# Side-chain substitutions in a minibinder against a Paenibacillus thioredoxin

The target was thiol reductase thioredoxin from Paenibacillus.

Target sequence: MKKLSSASEFEREIQGDQTAVVKFYADWCPDCKRLDQHFGQIISEYPTFNFYDVNVEELVDVAEGQDVRGIPSLLVFRNGQKVAHLHSANLKTPQQARDFLNTL

Starting binder sequence: NPIPEELLREVARAKDGKEAGEIALRYYRRYFRAGDREMAREIYRYALRILRKAGDEEAKEMAQIIYNIYQEDLKNQ

Backbone model:
């Protein structure tokens, strides 16, 4: 999983044909830490997806522009367009992440 | 650099990241309540930046507080 460290990097990485899955987080977020314990396994289950991290405190404009309010959130992009958004209220367990990713 | 110079001077005198964050939150609230949403947003960005640079547990707790305040303020706009 690659951490995106600038708005330019974010914009570049979401332009491809391959599904880009972007996890929005903060270092202080307990739900984010719990998800992280399982997220490596989840990534391995979807080898055709590209997975990225965005820290919402580092990339404030990116998070706000994509309507990320609660964390963690999973946002999905194809060809520069947001095609799916899993809000934090529905991302409390690893299975919820899998169920979401299975619809893509 | 659009944030108030007065804020920068007060933060420069702060003893730690938590105090710096508390100062920035006070300025954020002042500008938000005055309706200057653009300045409030810039102060919010500044606050998160200084707290991440401080990086200790109290700074992280303050960052969470400021994040939640900002998100609630956006919801109620």

All structures and binding outcomes here were computed, not measured.

## Design 1: R41I/L74V

In the starting binder, Arg41 on helix 3 formed salt bridges with target Asp61 and Glu64, while Leu74 on helix 4 grazed that same glutamate. The predictions indicated that R41I/L74V probably impaired binding severely, and the starting design remained the current lead.

The variant could not be placed reliably on the target. Isoleucine cannot pair with a carboxylate, so lost charge attraction was a plausible cause, although the valine may also have contributed.

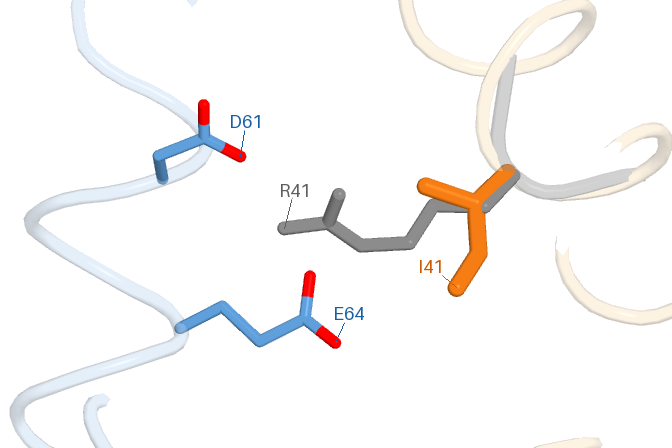
R41I laid onto the starting pose near target Asp61 and Glu64, with the old side chain in gray, the new one in orange and target residues in blue. In every panel, a dashed line is a polar contact in that particular model; only those that persist from model to model count as bonds in the text.

## Design 2: Y70R

Binder Tyr70, on helix 4, made a hydrogen bond to target Glu64. The thing to know about Y70R is that it greatly strengthened the predicted interaction. This variant became the current lead.

Arg70 formed a salt bridge with Glu64. Arginine can donate hydrogen bonds as tyrosine does, but it adds a positive charge, which likely suited this acidic target helix. The gain came even though binder Arg41 lost its own bridge to Glu64 and binder Tyr67 lost a hydrogen bond to the backbone of target Arg69.

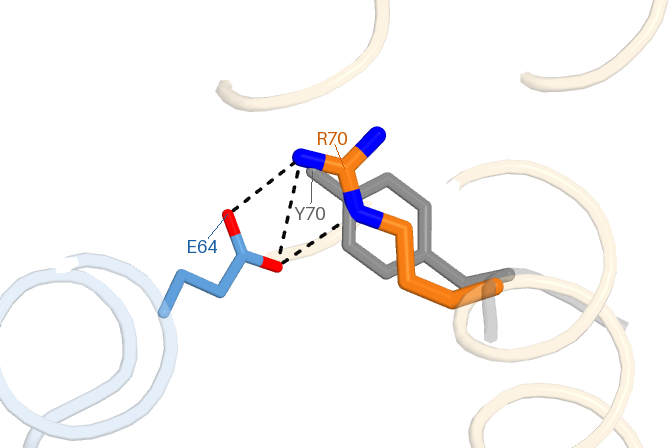
Y70R beside target Glu64.

## Design 3: K75A

Lys75, near the end of the binder's helix 4, only brushed target Arg69. One would expect the K75A variant to bind about as tightly as the current lead, which was retained.

Ala75 made similarly marginal contact. Removing a positive charge near an arginine might seem useful, but the two residues apparently met too lightly for it to matter.

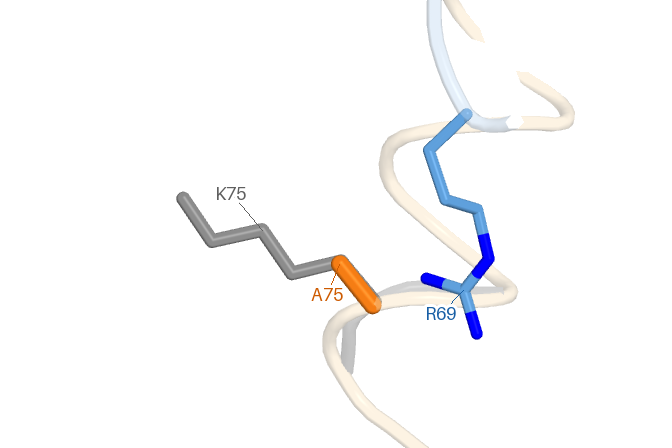
K75A near target Arg69.

## Design 4: L48R/L74M

Binder Leu48, on helix 3, packed against target Glu57, and binder Leu74 now rested against target Glu64. With L48R/L74M, the binder was a much weaker predicted hit than the current lead and was set aside.

Arg48 kept the packing and added a salt bridge to Glu57, and binder Arg41 regained its bridge to Glu64. Met74 left Glu64 and only skimmed target Arg69. The extra salt bridges made the size of the loss hard to explain from contacts. Position 48 may have preferred a nonpolar group, or the leucine at 74 may have been missed.

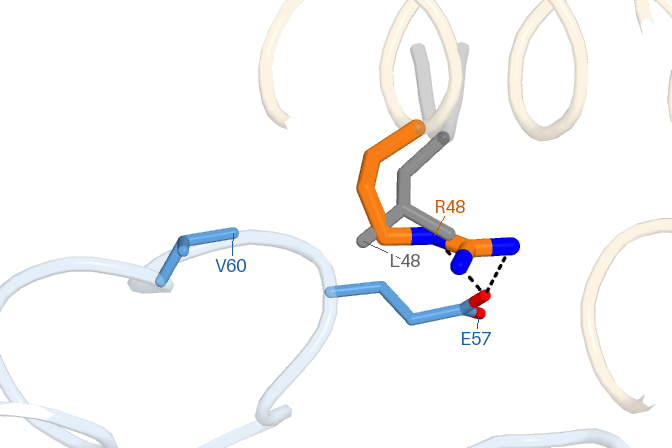
L48R with target Glu57 and Val60.

## Design 5: R45K/L48F

On the binder's helix 3, Arg45 lay against target Val60 and formed a salt bridge with target Asp61, while Leu48, a turn along, packed against target Glu57. With R45K/L48F in place, the binder plausibly bound better in the model. Both substitutions were carried forward alongside Y70R as the current lead.

Lys45 preserved the arginine's contacts. Phe48 still met Glu57 and also reached Val60. A broad ring covering the valine and the glutamate's carbon stem offered a reasonable explanation, but neither substitution was tested alone, so the credit belonged to the pair.

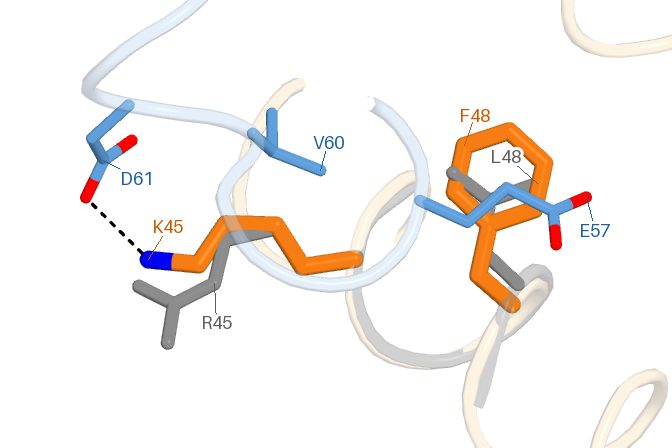
R45K/L48F with target Glu57, Val60 and Asp61.

## Design 6: D16S

Asp16 sat in a binder loop and had no lasting contact with the target. D16S probably made little difference to predicted binding and was not adopted.

Ser16 also stayed clear of the target, so removing this negative charge had no direct interaction to disturb.

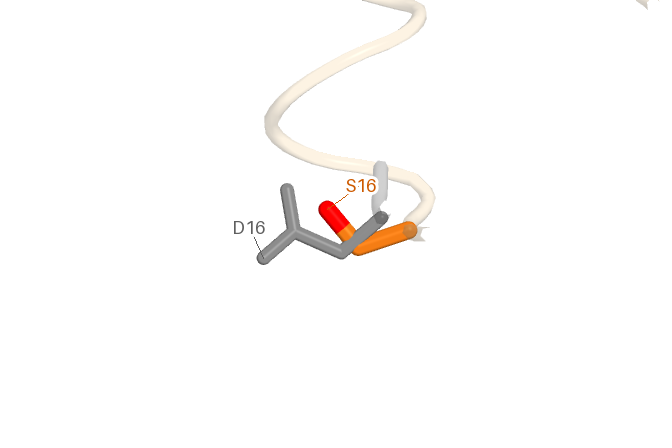
D16S, with no target residue close enough to be drawn.

## Design 7: Y67F/Q71Y

On the binder's helix 4, Tyr67 nestled against target Trp28, Val56 and Ile71, and Gln71 lay against target Arg69. Y67F/Q71Y sharply weakened the modelled interaction, and the current lead stood.

Phe67 and Tyr71 kept the same partners as the residues they replaced, so the contacts did not explain the drop. One substitution removed a hydroxyl and the other put a bulky ring beside a target loop, and this design alone could not separate their effects.

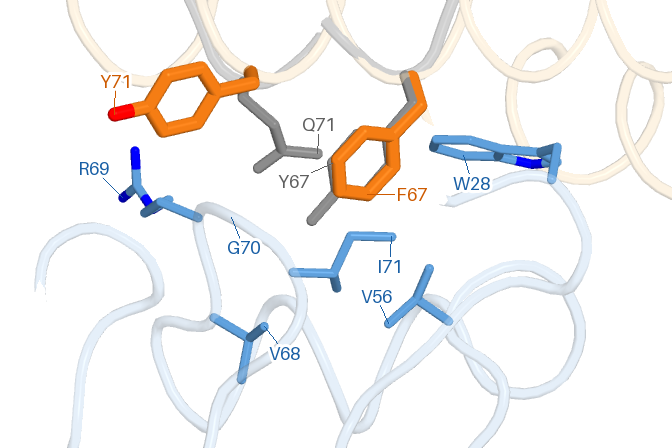
Y67F/Q71Y with target Trp28, Val56, Val68, Arg69, Gly70 and Ile71.

## Design 8: A63S/Q64R

Binder Ala63, on helix 4, lightly touched target Trp28 and Glu57, while its neighbor Gln64 packed against the tryptophan. The A63S/Q64R variant would be expected to bind roughly as tightly as the current lead, and neither substitution was kept.

Ser63 remained on the fringe, and Arg64 took over the packing against Trp28. Glutamine and arginine both have flexible stems that can lie along an aromatic ring, which may have made them interchangeable here.

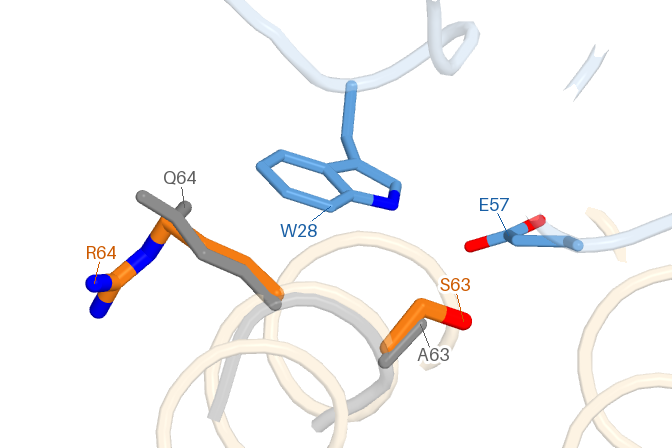
A63S/Q64R with target Trp28 and Glu57.

## Design 9: K45D

Binder Lys45 leaned on target Val60 and paired its charge with target Asp61. K45D gave a far weaker predicted hit than the current lead, so the lysine stayed.

No dependable bound arrangement emerged. Aspartate would bring a negative charge toward Asp61 and offer a much shorter stem for covering Val60. Since both arginine and lysine had served here, the position appeared to need a long, positively charged side chain.

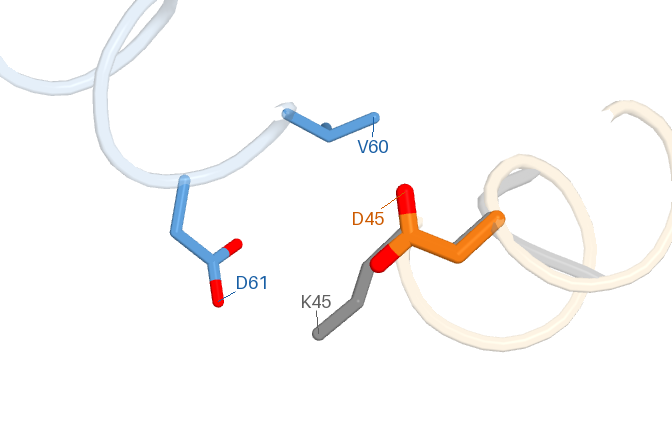
K45D laid onto the current lead's pose near target Val60 and Asp61.

## Design 10: A63S

This time binder Ala63, with its glancing contacts to target Trp28 and Glu57, was replaced on its own. With A63S in place, the binder plausibly bound about the same in the model, and the current lead was unchanged.

Ser63 made the same faint contacts, and its hydroxyl found no steady partner on the target. Binder Leu74 gained packing against target Arg69 without evident benefit. The result also made it unlikely that large opposing effects had cancelled in design 8.

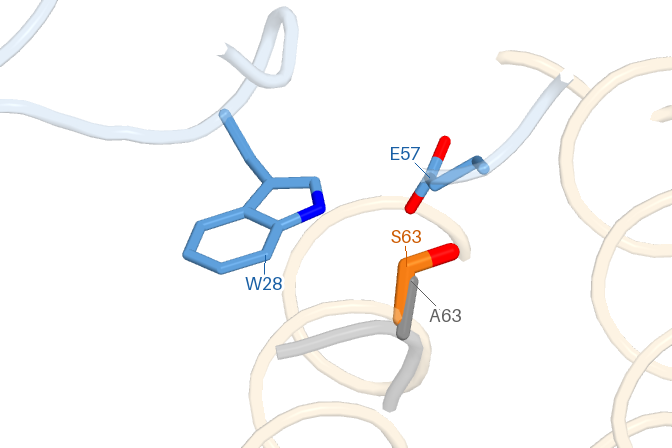
A63S near target Trp28 and Glu57.

## Design 11: I50V

Ile50 belonged to the binder's helix 3 but did not steadily touch the target. I50V probably left binding much as it was, according to the prediction, and was not carried forward.

Val50 made no steady contact either. Trimming a methylene group apparently did not disturb how the helix presented its binding residues.

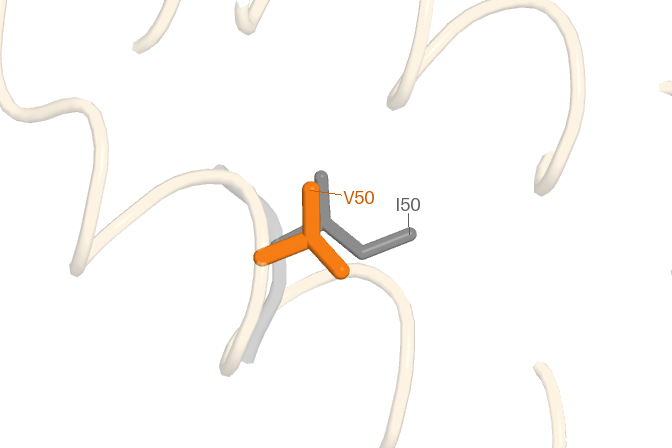
I50V, with no target residue within drawing range.

## Design 12: R33K

Binder Arg33, on helix 2, had no consistent target partner. R33K left the computed interaction essentially alone, and the arginine was retained.

Lys33 likewise found no partner. The exchange preserved charge at a site outside the interface, which likely explained its lack of effect.

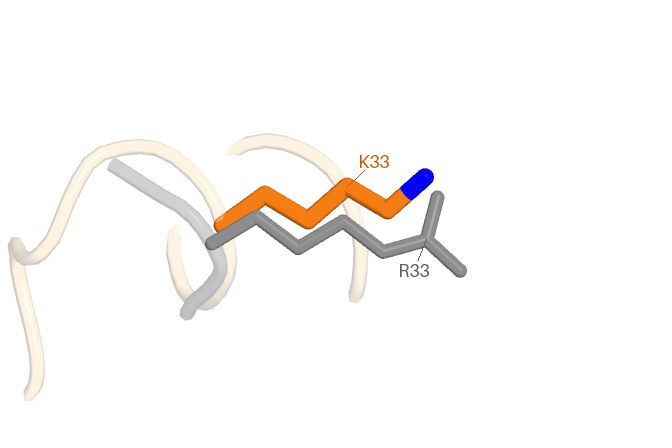
R33K, with no target residue near enough to show.

## Design 13: A63R/Q71L

Binder Ala63 sat at the edge of target Trp28 and Glu57, and binder Gln71 packed against target Arg69. One would expect the A63R/Q71L variant to bind about as tightly as the current lead, which kept its place.

Arg63 packed against Trp28 and Glu57 and formed a salt bridge with the latter, while Leu71 maintained the contact with Arg69. Elsewhere in the binder, Lys60 reached Trp28 and Leu74 reached Arg69. These additions brought no net predicted gain. Glu57 was already paired with binder Arg52, so another positive partner may have added little, or Leu71 may have offset a benefit.

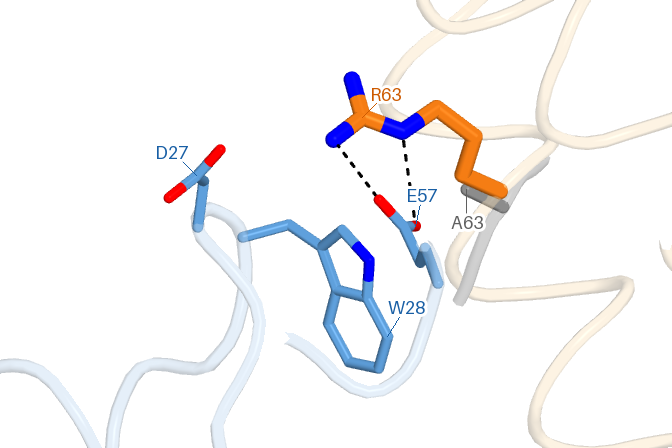
A63R with target Asp27, Trp28 and Glu57.

## Design 14: Y44W/Q64I

Tyr44, on the binder's helix 3, packed against target Val60, and Gln64, on helix 4, lay against target Trp28. With Y44W/Q64I, the binder was a much poorer predicted hit than the current lead, and the pair was dropped.

The complex was too uncertain for new contacts to be assigned. Tryptophan may have been too large for the space beside Val60, or branched isoleucine may have fitted Trp28 less well than flexible glutamine and arginine had. Either substitution, or both, could have been responsible.

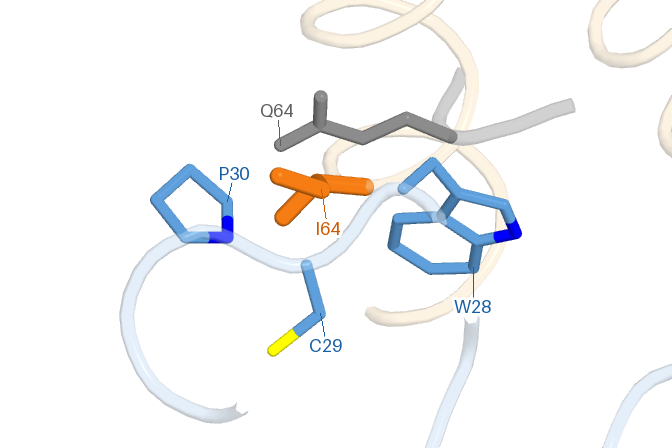
Q64I near target Trp28, Cys29 and Pro30.

## Design 15: Y67F

Binder Tyr67, whose ring met target Trp28, Val56 and Ile71, was now changed by itself. With Y67F in place, modelled binding was plausibly about the same, and the current lead kept its tyrosine.

Phe67 held those contacts and also touched target Gly70, suggesting that the hydroxyl was dispensable in this largely nonpolar patch. That pointed to Q71Y, alone or in combination with Y67F, as the source of the loss in design 7. Because leucine had been tolerated at binder position 71 in design 13, tyrosine's bulk or shape was a possible cause.

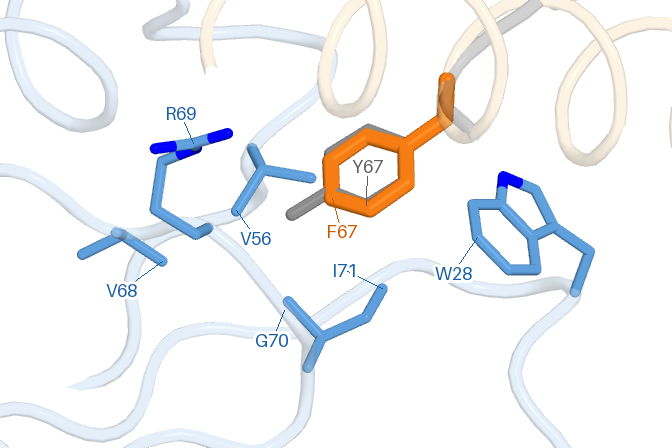
Y67F with target Trp28, Val56, Val68, Arg69, Gly70 and Ile71.

## Design 16: R70P

Binder Arg70 formed the salt bridge from helix 4 to target Glu64. R70P probably impaired binding drastically, judging by the prediction, and Arg70 was kept.

The model found no trustworthy position for this variant on the target. Proline could supply neither arginine's charge nor the hydrogen bond of the original tyrosine. It also lacks a backbone amide hydrogen and tends to kink helices, so it may have displaced neighboring interface residues as well.

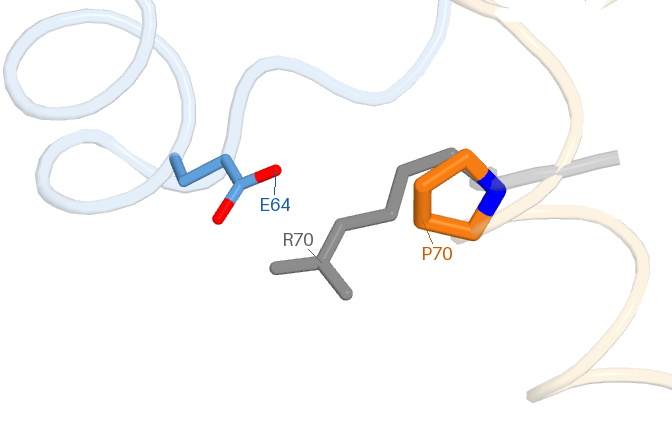
R70P laid onto the current lead's pose beside target Glu64.

## Design 17: K75A

The substitution from design 3 was revisited, now with R45K/L48F present and binder Lys75 still just grazing target Arg69. K75A left the predicted interaction about where it was and was not adopted.

Ala75 again made only slight contact. The same result in both backgrounds supported the view that this position was peripheral.

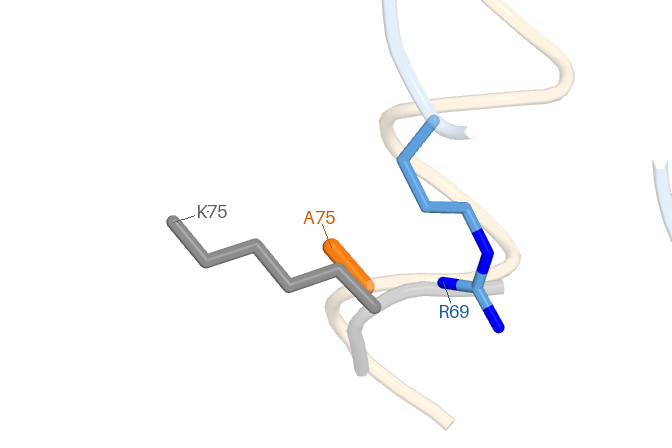
K75A beside target Arg69.

## Design 18: R52H/L74V

Arg52, on the binder's helix 3, formed salt bridges with target Asp27, Glu57 and Glu58 and packed against both glutamates, though it also lay near the like charge of target Lys3. Binder Leu74 rested against target Glu64. The R52H/L74V variant would be expected to bind more weakly than the current lead, which was retained.

His52 kept only packing and a hydrogen bond with Glu57. Val74 touched target Arg69 instead of Glu64, and binder Gln71 lost its packing against Arg69. Histidine is shorter than arginine and mostly neutral, so the missing salt bridges were a likely cause, but the rearrangement around Val74 could have shared the blame.

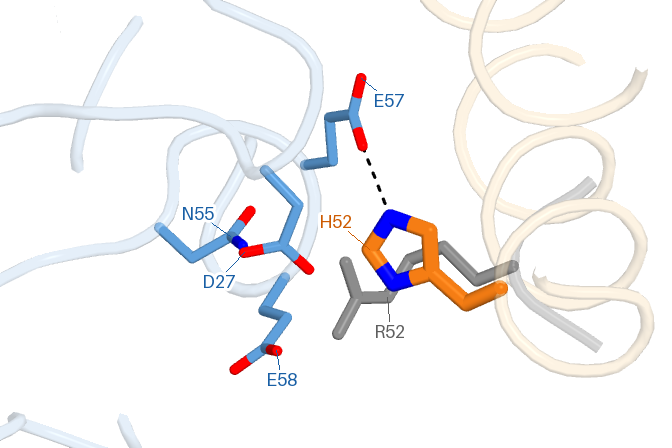
R52H with target Asp27, Asn55, Glu57 and Glu58.

## Design 19: E38A

Glu38, early in the binder's helix 3, made no sustained contact with the target. E38A gave a predicted hit comparable to the current lead and was not taken up.

Ala38 also stayed off the target. Removing a negative charge might have helped against an acidic surface, but this one was presumably too far from it.

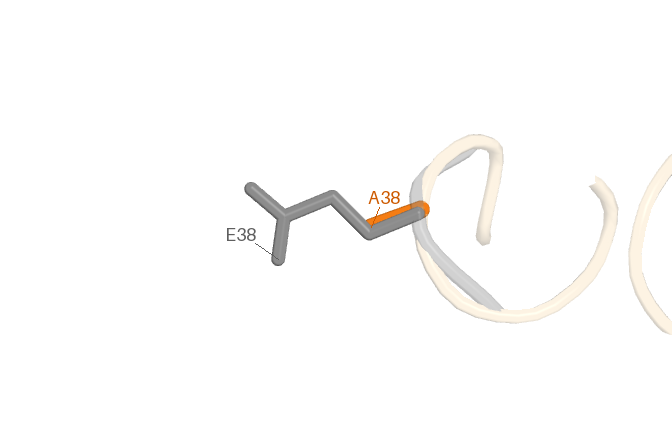
E38A, with no target residue close enough to appear.

## The resulting binder

The best design overall was design 5, which carried R45K/L48F/Y70R. It was predicted to bind far better than the starting binder, and its interface was modelled with confidence.

Final binder sequence: NPIPEELLREVARAKDGKEAGEIALRYYRRYFRAGDREMAREIYKYAFRILRKAGDEEAKEMAQIIYNIRQEDLKNQ

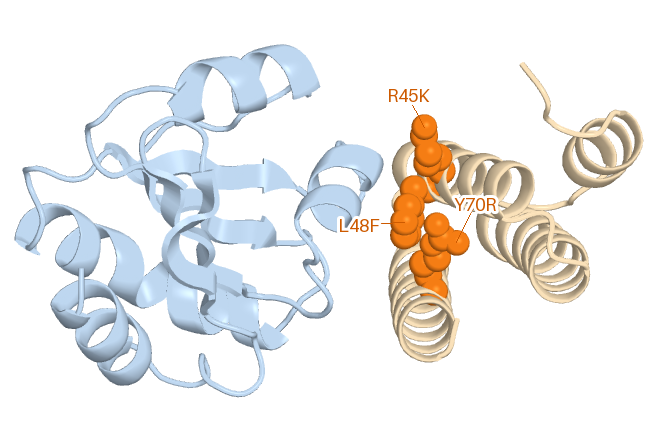
The whole final complex, with the target in pale blue, the binder in pale orange and the side chains that differ from the start as orange spheres.

## What this target wanted from a binder

The predictions favored long, positively charged side chains facing the target's acidic residues. The clearest evidence came from single substitutions at binder position 70, where arginine paired with target Glu64, and position 45, where lysine or arginine paired with target Asp61. Binder Arg41, also facing Asp61, and Arg52, facing target Asp27, Glu57 and Glu58, looked worth keeping, although each was replaced only together with L74V.

Among these charges, the predictions favored aromatic packing: binder Tyr44 and Phe48 over target Val60, and tyrosine or phenylalanine at position 67 against target Trp28, Val56 and Ile71. Binder position 64 accepted glutamine or arginine against Trp28, and position 71 accepted glutamine or leucine against target Arg69. Leucine remained the cautious choice at 74, since every pair that replaced it fared worse.

The predictions argued against aspartate at binder position 45, proline at 70 and probably tyrosine at 71, as well as the pairs R41I/L74V, L48R/L74M, Y44W/Q64I and R52H/L74V. The substitutions tried at 16, 33, 38, 50, 63 and 75 offered little. An added salt bridge was no guarantee of better predicted binding, as the variants with arginine at 48 and 63 showed.